Interviewer: The target is a cyanobacterial 2-amino-4-hydroxy-6-hydroxymethyldihydropteridine diphosphokinase, with this sequence: MNYSPVAIALGSNLGNSFQILAGALEMLDTTLGVRLEKRSSWYLSAPIGPPQPDYINGCAIASTELTPPQFLATLQHIEHQFGRIRTEHWGPRTLDLDLLLYGDLILDTPDLQIPHPRMGERAFVLVPLAEIAPDWVDPVSQLQIQELLKKVDSSGIVLSNDNSRLG

The starting design is a 64-residue minibinder: DKGKKEIYKKIYPILYQFQQRLKKIVIIYSGDKGGISDDFFRIIFAILKFLKSLAEKVEEKIEQ

Where does it sit?

Designer: Its two helices and their connecting loop lie against the target's helical stretch from Q19 to T30, with the first helix also reaching target Q81 and F82. Every structure and binding effect here is computed, not measured.

Interviewer: In the binder's second helix, F41 rests on target Q19, and F45 on target A22, G23 and E26. How do you rate F41→L with F45→L?

Designer: Harmful, by prediction. No reliable bound pose emerges. Leucines may cover this helix less fully, but the changes can't be separated.

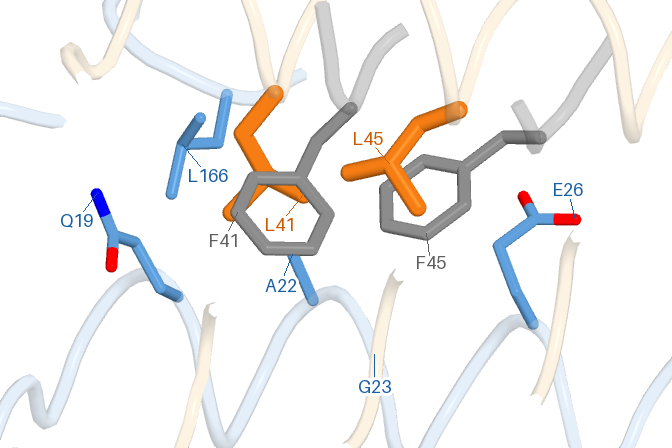
F41→L and F45→L near target Q19, G23 and E26, with old side chains gray, new ones orange and target residues blue. The close-ups each come from a single predicted structure, whose polar contacts are dashed; the discussion ignores those that don't recur across predictions.

Interviewer: Take F45→N with L48→F, where L48 grazes target M27 and T30. Is affinity enhanced over the parent sequence, our best so far?

Designer: No, predicted affinity is greatly diminished, and the placement is uncertain. Asparagine may be too polar for that patch, or phenylalanine too bulky.

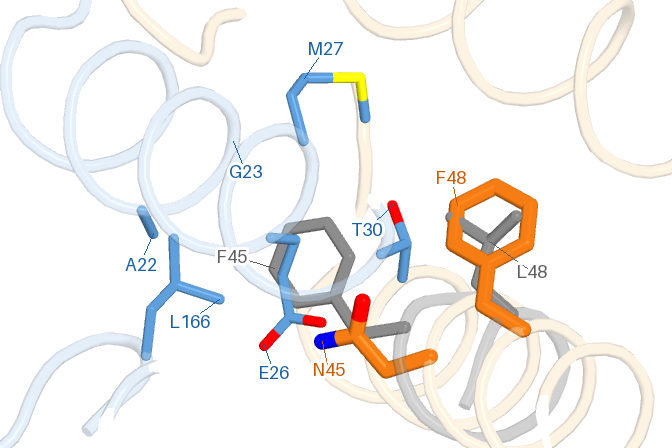
F45→N and L48→F laid onto the earlier pose, near target G23, E26, M27 and T30.

Interviewer: Is binding enhanced by L48→Y with Y29→R, which replaces a first-helix residue brushing target Q19?

Designer: No, modelled binding falls sharply, with no dependable pose. Both aromatics at 48 accompany large losses, hinting at limited room.

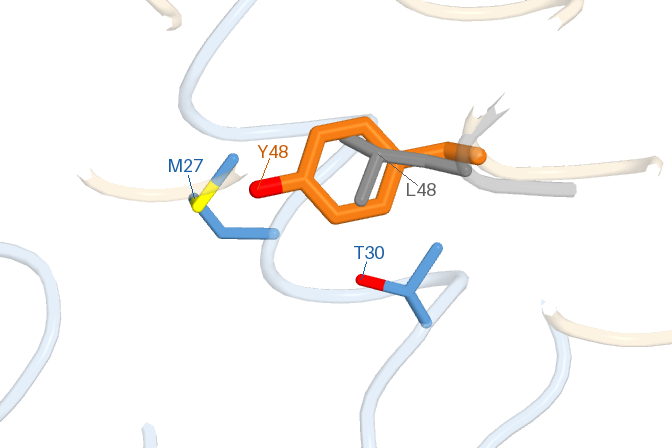
L48→Y laid onto the earlier pose, beside target M27 and T30.

Interviewer: Binder I28 skims target I85. Loop residue D38 hydrogen-bonds to target Q19, pairs with R165 and touches L166. Will I28→Q with D38→Y engage the target more strongly?

Designer: Less strongly, the prediction says. The pose is unresolved, though tyrosine cannot keep aspartate's salt bridge, which may matter.

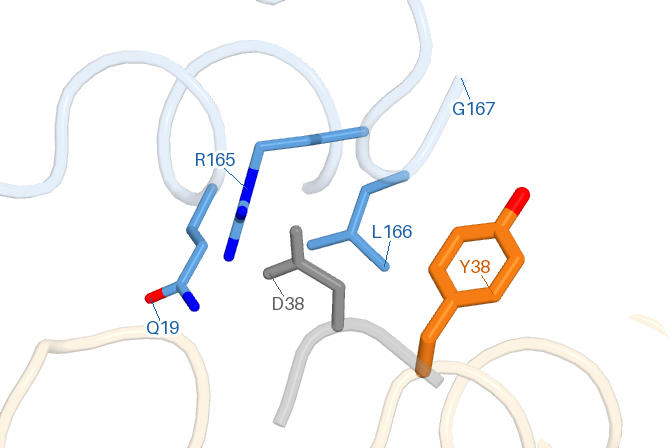
D38→Y near target Q19, R165 and L166.

Interviewer: Binder K23 lies against target M27 and T30, S37 grazes target Q19, and R42 leans on target L166. K23→M, S37→Y and R42→Q: gain, loss or wash?

Designer: A predicted loss. Without a trustworthy pose, I can't assign the cause.

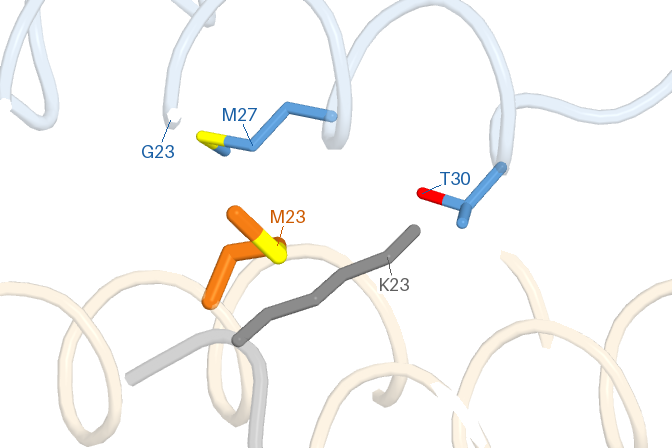
K23→M beside target G23, M27 and T30.

Interviewer: In the binder's loop, I36's backbone hydrogen-bonds to target Q19, while second-helix A55 has no lasting contact. Would I36→V with A55→Q hurt?

Designer: No, it's predicted to help, and this becomes the parent sequence. V36 keeps the bond, Q55 stays free, and binder V26 gains contact with target G23. The contacts don't clearly explain the gain.

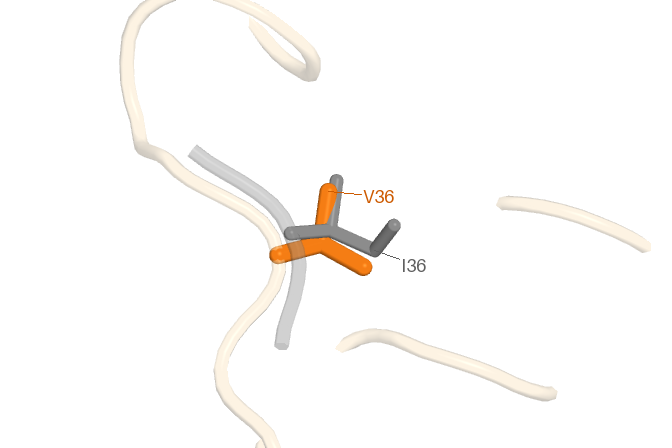
I36→V, with no target residue near enough to draw.

Interviewer: Binder V36 and F41 both meet target Q19. What's your rating of V36→A with F41→Q?

Designer: Most likely harmful, as modelled. Q41 hydrogen-bonds to target Q19's backbone, but A36 loses its hold, the binder shifts, and its K23 leaves target T30. One new bond apparently can't compensate.

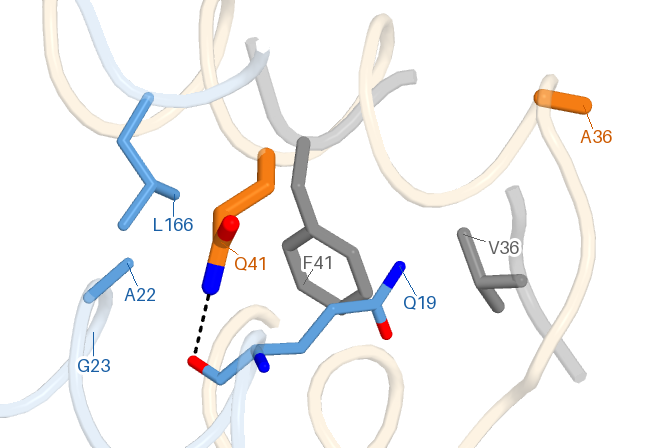
V36→A and F41→Q near target Q19, A22 and G23.

Interviewer: Binder K23 touches target M27 and hydrogen-bonds to T30, while F45 still covers target A22, G23 and E26. Does K23→E with F45→M enhance affinity?

Designer: No, computed affinity drops steeply, and no clear pose remains. Glutamate near target E26 and D29 could be repelled, though methionine may contribute.

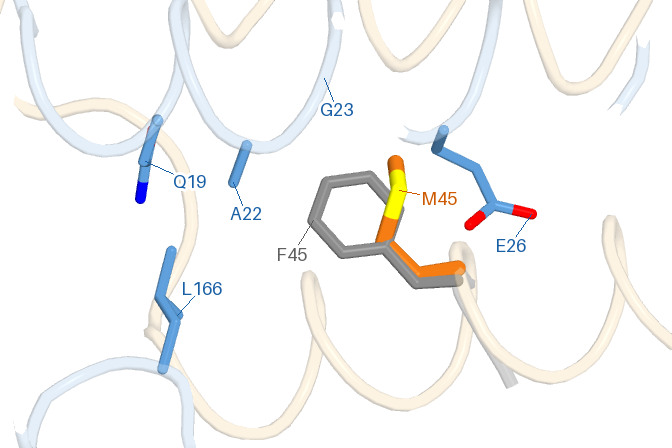
F45→M near target A22, G23 and E26.

Interviewer: First-helix I27 nestles against target M27, Q81 and F82, and L48 brushes target E26 and T30. Is binding enhanced by I27→V and L48→A, plus K23→H at that T30 contact?

Designer: Yes, enhanced in the prediction, and all three carry forward. H23 still meets target M27 and T30, V27 keeps isoleucine's partners, and A48 settles on target T30. The binder shifts, losing loop bonds to target Q19, while its Y12, Q19 and Q20 reach target L32, T30 and H77, respectively. Smaller side chains may permit this seating.

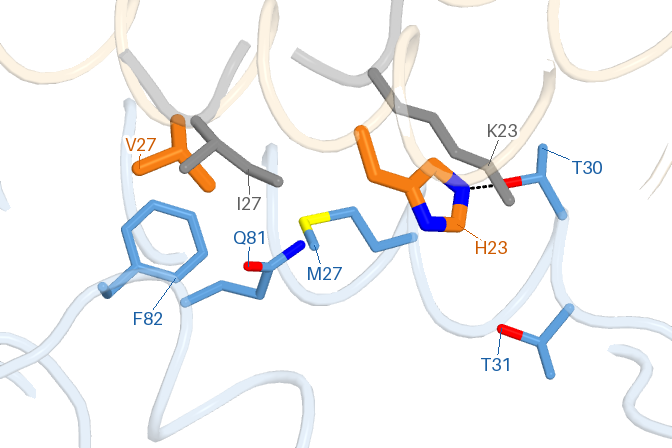
I27→V and K23→H among target M27, T30, Q81 and F82.

Interviewer: Will V27→E at that M27 and F82 patch strengthen engagement, together with K33→R, a loop position grazing target N16?

Designer: No, engagement is predicted to be far weaker, with no settled pose. Burying a charge against methionine and phenylalanine is the likelier cost.

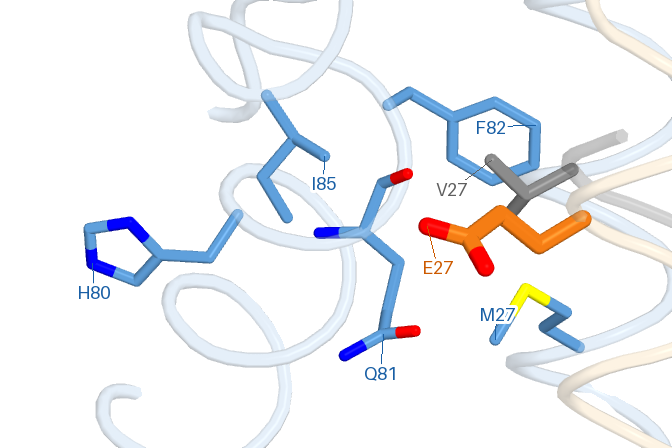
V27→E facing target M27, Q81 and F82.

Interviewer: Binder D38 now just skims target L166. Second-helix K52 hydrogen-bonds to the backbone of target D29 and V34, and touches D29 and T30. D38→N with K52→R: gain, loss or wash?

Designer: A computed loss. N38 has no stable partner. R52 keeps the backbone bonds and adds a salt bridge with target D29, but approaches target R35, where repulsion may outweigh that.

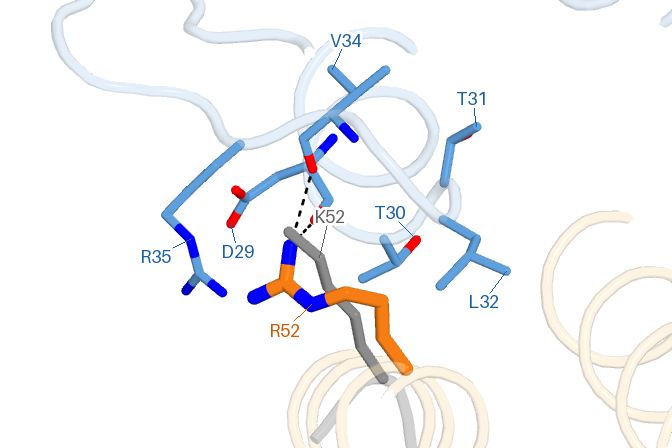
K52→R near target D29, V34 and R35.

Interviewer: In the first helix, K24 brushes target Q81, and V26 sits on target G23 and M27. Would K24→H with V26→H hurt?

Designer: Yes, it's predicted to hurt badly, leaving the pose undefined. Valine lies close against a glycine, where a polar ring may not fit.

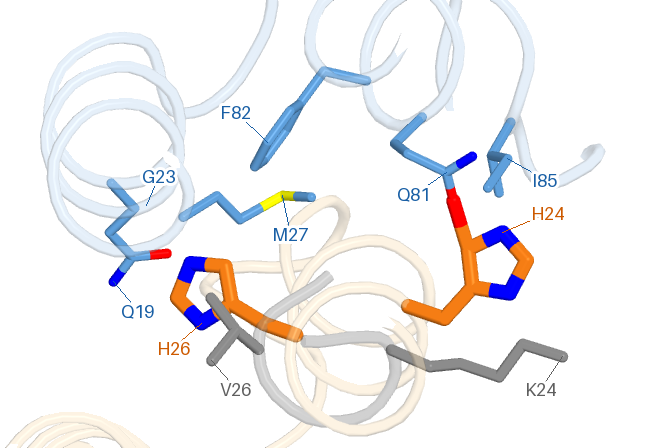
K24→H and V26→H near target G23, M27 and Q81.

Interviewer: Binder H23 holds target M27 and T30, and K33 grazes target N16. How would you rate H23→R with K33→Y?

Designer: Neutral, by prediction, so the parent sequence stays. R23 adds hydrogen bonds to target T31 and M27's backbone, while Y33 finds no steady partner. Binder Q19 and Q20 lose their bonds, so the trades may cancel.

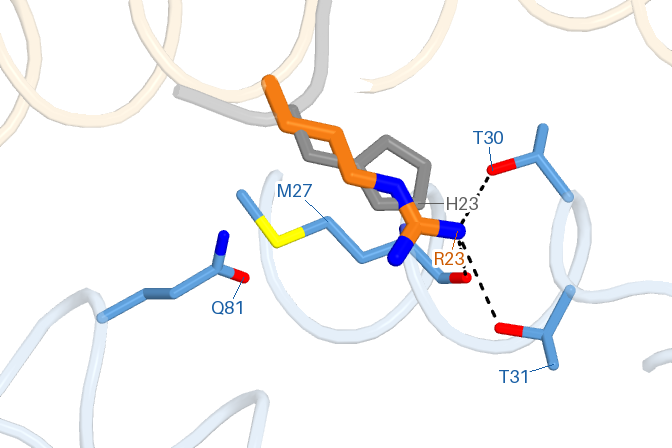
H23→R beside target M27, T30 and T31.

Interviewer: First-helix G31 lightly touches target N16, and F45 rests on target G23 and E26. Does G31→S with F45→I show enhanced affinity?

Designer: Yes, predicted affinity rises, and both changes are kept. S31 brushes target N16, I20 and F82, while I45 retains only target E26. The contacts offer little explanation, but 45 evidently needn't be aromatic in this background.

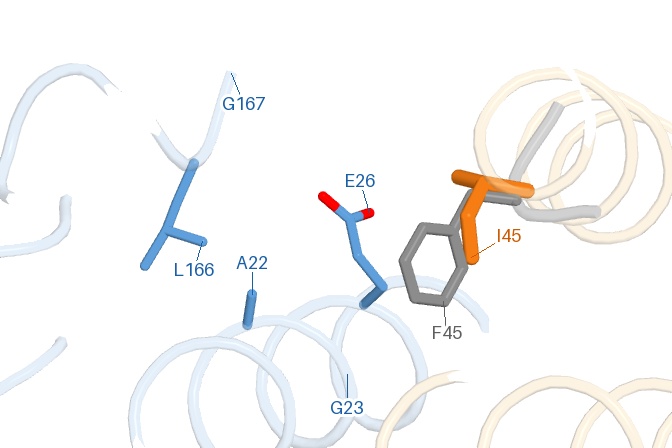
F45→I near target A22, G23 and E26.

Interviewer: Binder V27 meets target M27, Q81 and F82, and F41 now lies on target E26. Is binding enhanced by V27→I with F41→Y?

Designer: No, diminished in the model. I27 additionally reaches target I85, but Y41 only skims target E26, and binder Q19, S30 and D32 lose their earlier hydrogen bonds. Extra bulk may disturb the seating.

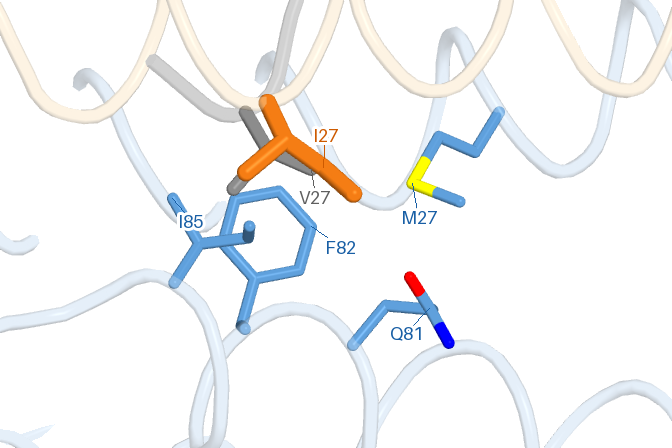
V27→I beside target M27, F82 and I85.

Interviewer: Binder H23 bonds to target T30, and K52 to the backbone of target D29 and V34. Will H23→Y with K52→H grip more strongly?

Designer: No, much less strongly, as computed. Y23 keeps the T30 bond, but H52 loses both backbone bonds, and the binder shifts away from target L32 and H77. Histidine probably lacks lysine's reach.

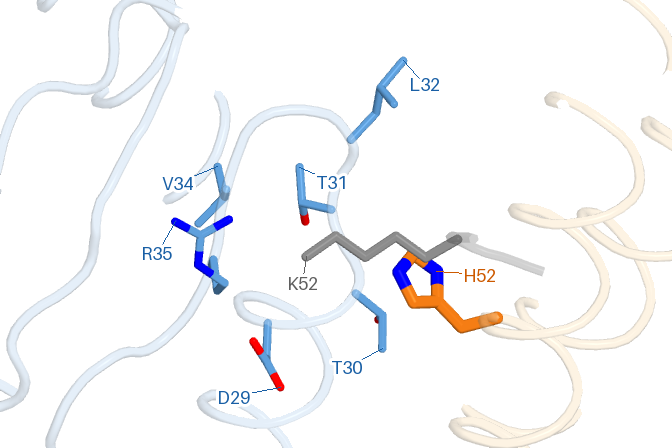
K52→H near target D29, T30 and V34.

Interviewer: First-helix Q20 hydrogen-bonds to target H77, while I7 has no regular contact. I7→R with Q20→E: gain, loss or wash?

Designer: A predicted gain, giving a new parent sequence. E20 keeps the bond and also presses against target H77, and backbone bonds around the binder's loop rearrange. Glutamate could suit a partly protonated histidine, though R7, still without a partner, might act indirectly.

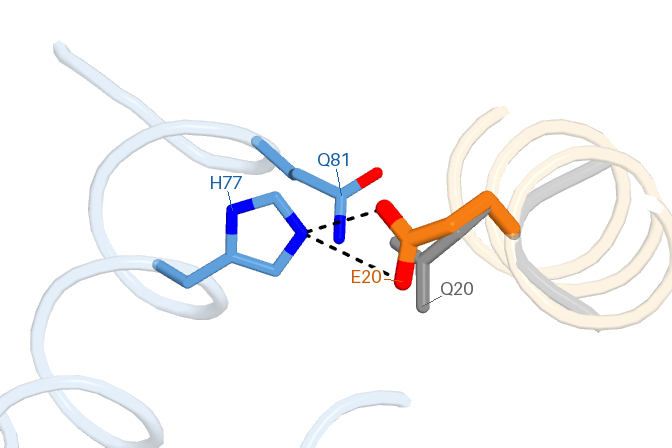
Q20→E near target H77 and Q81.

Interviewer: First-helix S30 touches target F82 and bonds through its backbone to target Q19. Binder F41 and V58 currently have no steady contacts. Would S30→A, F41→Y and V58→A hurt?

Designer: Yes, the predicted harm is large. A30 touches target Q19 and F82 without that bond, Y41 grazes target G23 and E26, and A58 stays free. The pose shifts, loosening contacts with target N16, T30 and H77, which may explain it.

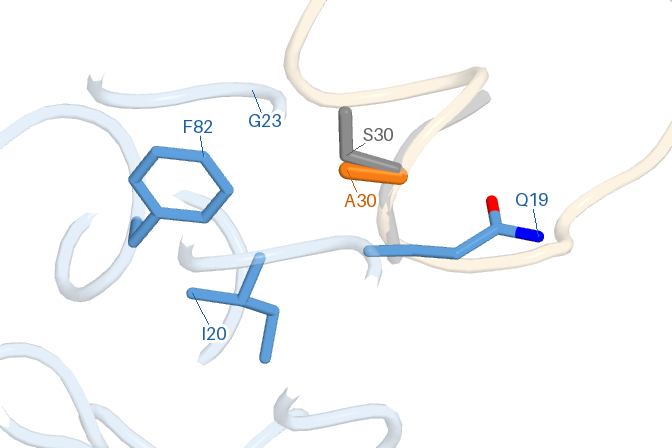
S30→A near target Q19, I20 and F82.

Interviewer: And your rating of S30→A with F41→Y, from the same parent sequence, leaving V58 alone?

Designer: Harmful in the prediction, but less so. A30 again lacks the backbone bond, and binder D32 loses its own to target Q19. The comparison suggests V58→A adds damage, perhaps by weakening the binder's fold.

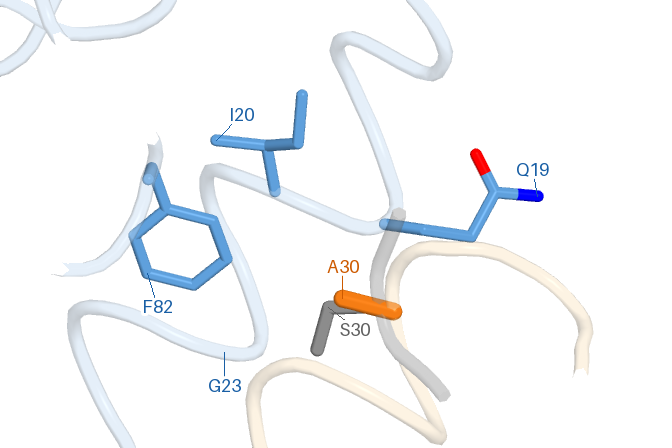
S30→A beside target Q19, G23 and F82.

Interviewer: Which design comes out best overall?

Designer: The one that adds I7→R and Q20→E to the earlier kept changes, predicted to bind far better than the start: DKGKKERYKKIYPILYQFQERLHKIVVIYSSDKGGVSDDFFRIIIAIAKFLKSLQEKVEEKIEQ

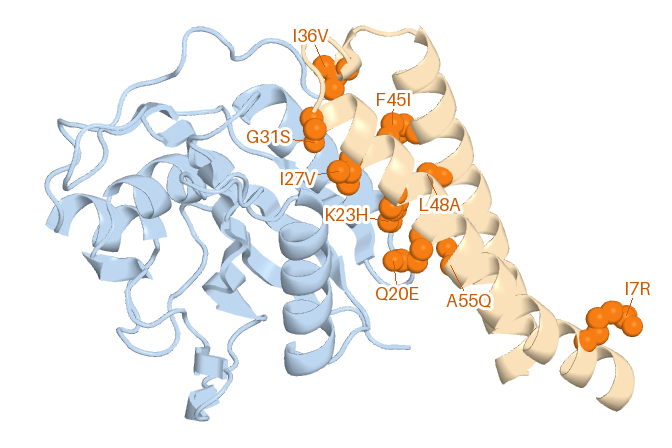
The final complex, with the target pale blue, the binder pale orange and changed side chains as orange spheres.

Interviewer: What does this target want from a binder?

Designer: The predictions favor compact, nonpolar side chains at the center: binder V26 and V27 around target G23, M27 and F82, I45 on target E26, and A48 on target T30. Around these, they favor a hydrogen-bonding histidine or arginine at 23 for target T30, glutamate at 20 for target H77, and lysine at 52 for the backbone of target D29 and V34. Backbone bonds from binder 30 to 34 hold target N16 and Q19, while binder Y12, Q55 and E56 cover target L32.

They disfavor aromatics at 48, acids at 23 or 27, histidine at 26 or 52, arginine at 52, replacing F41, and shrinking V58. Since the changes come in groups, most of these preferences remain inferences.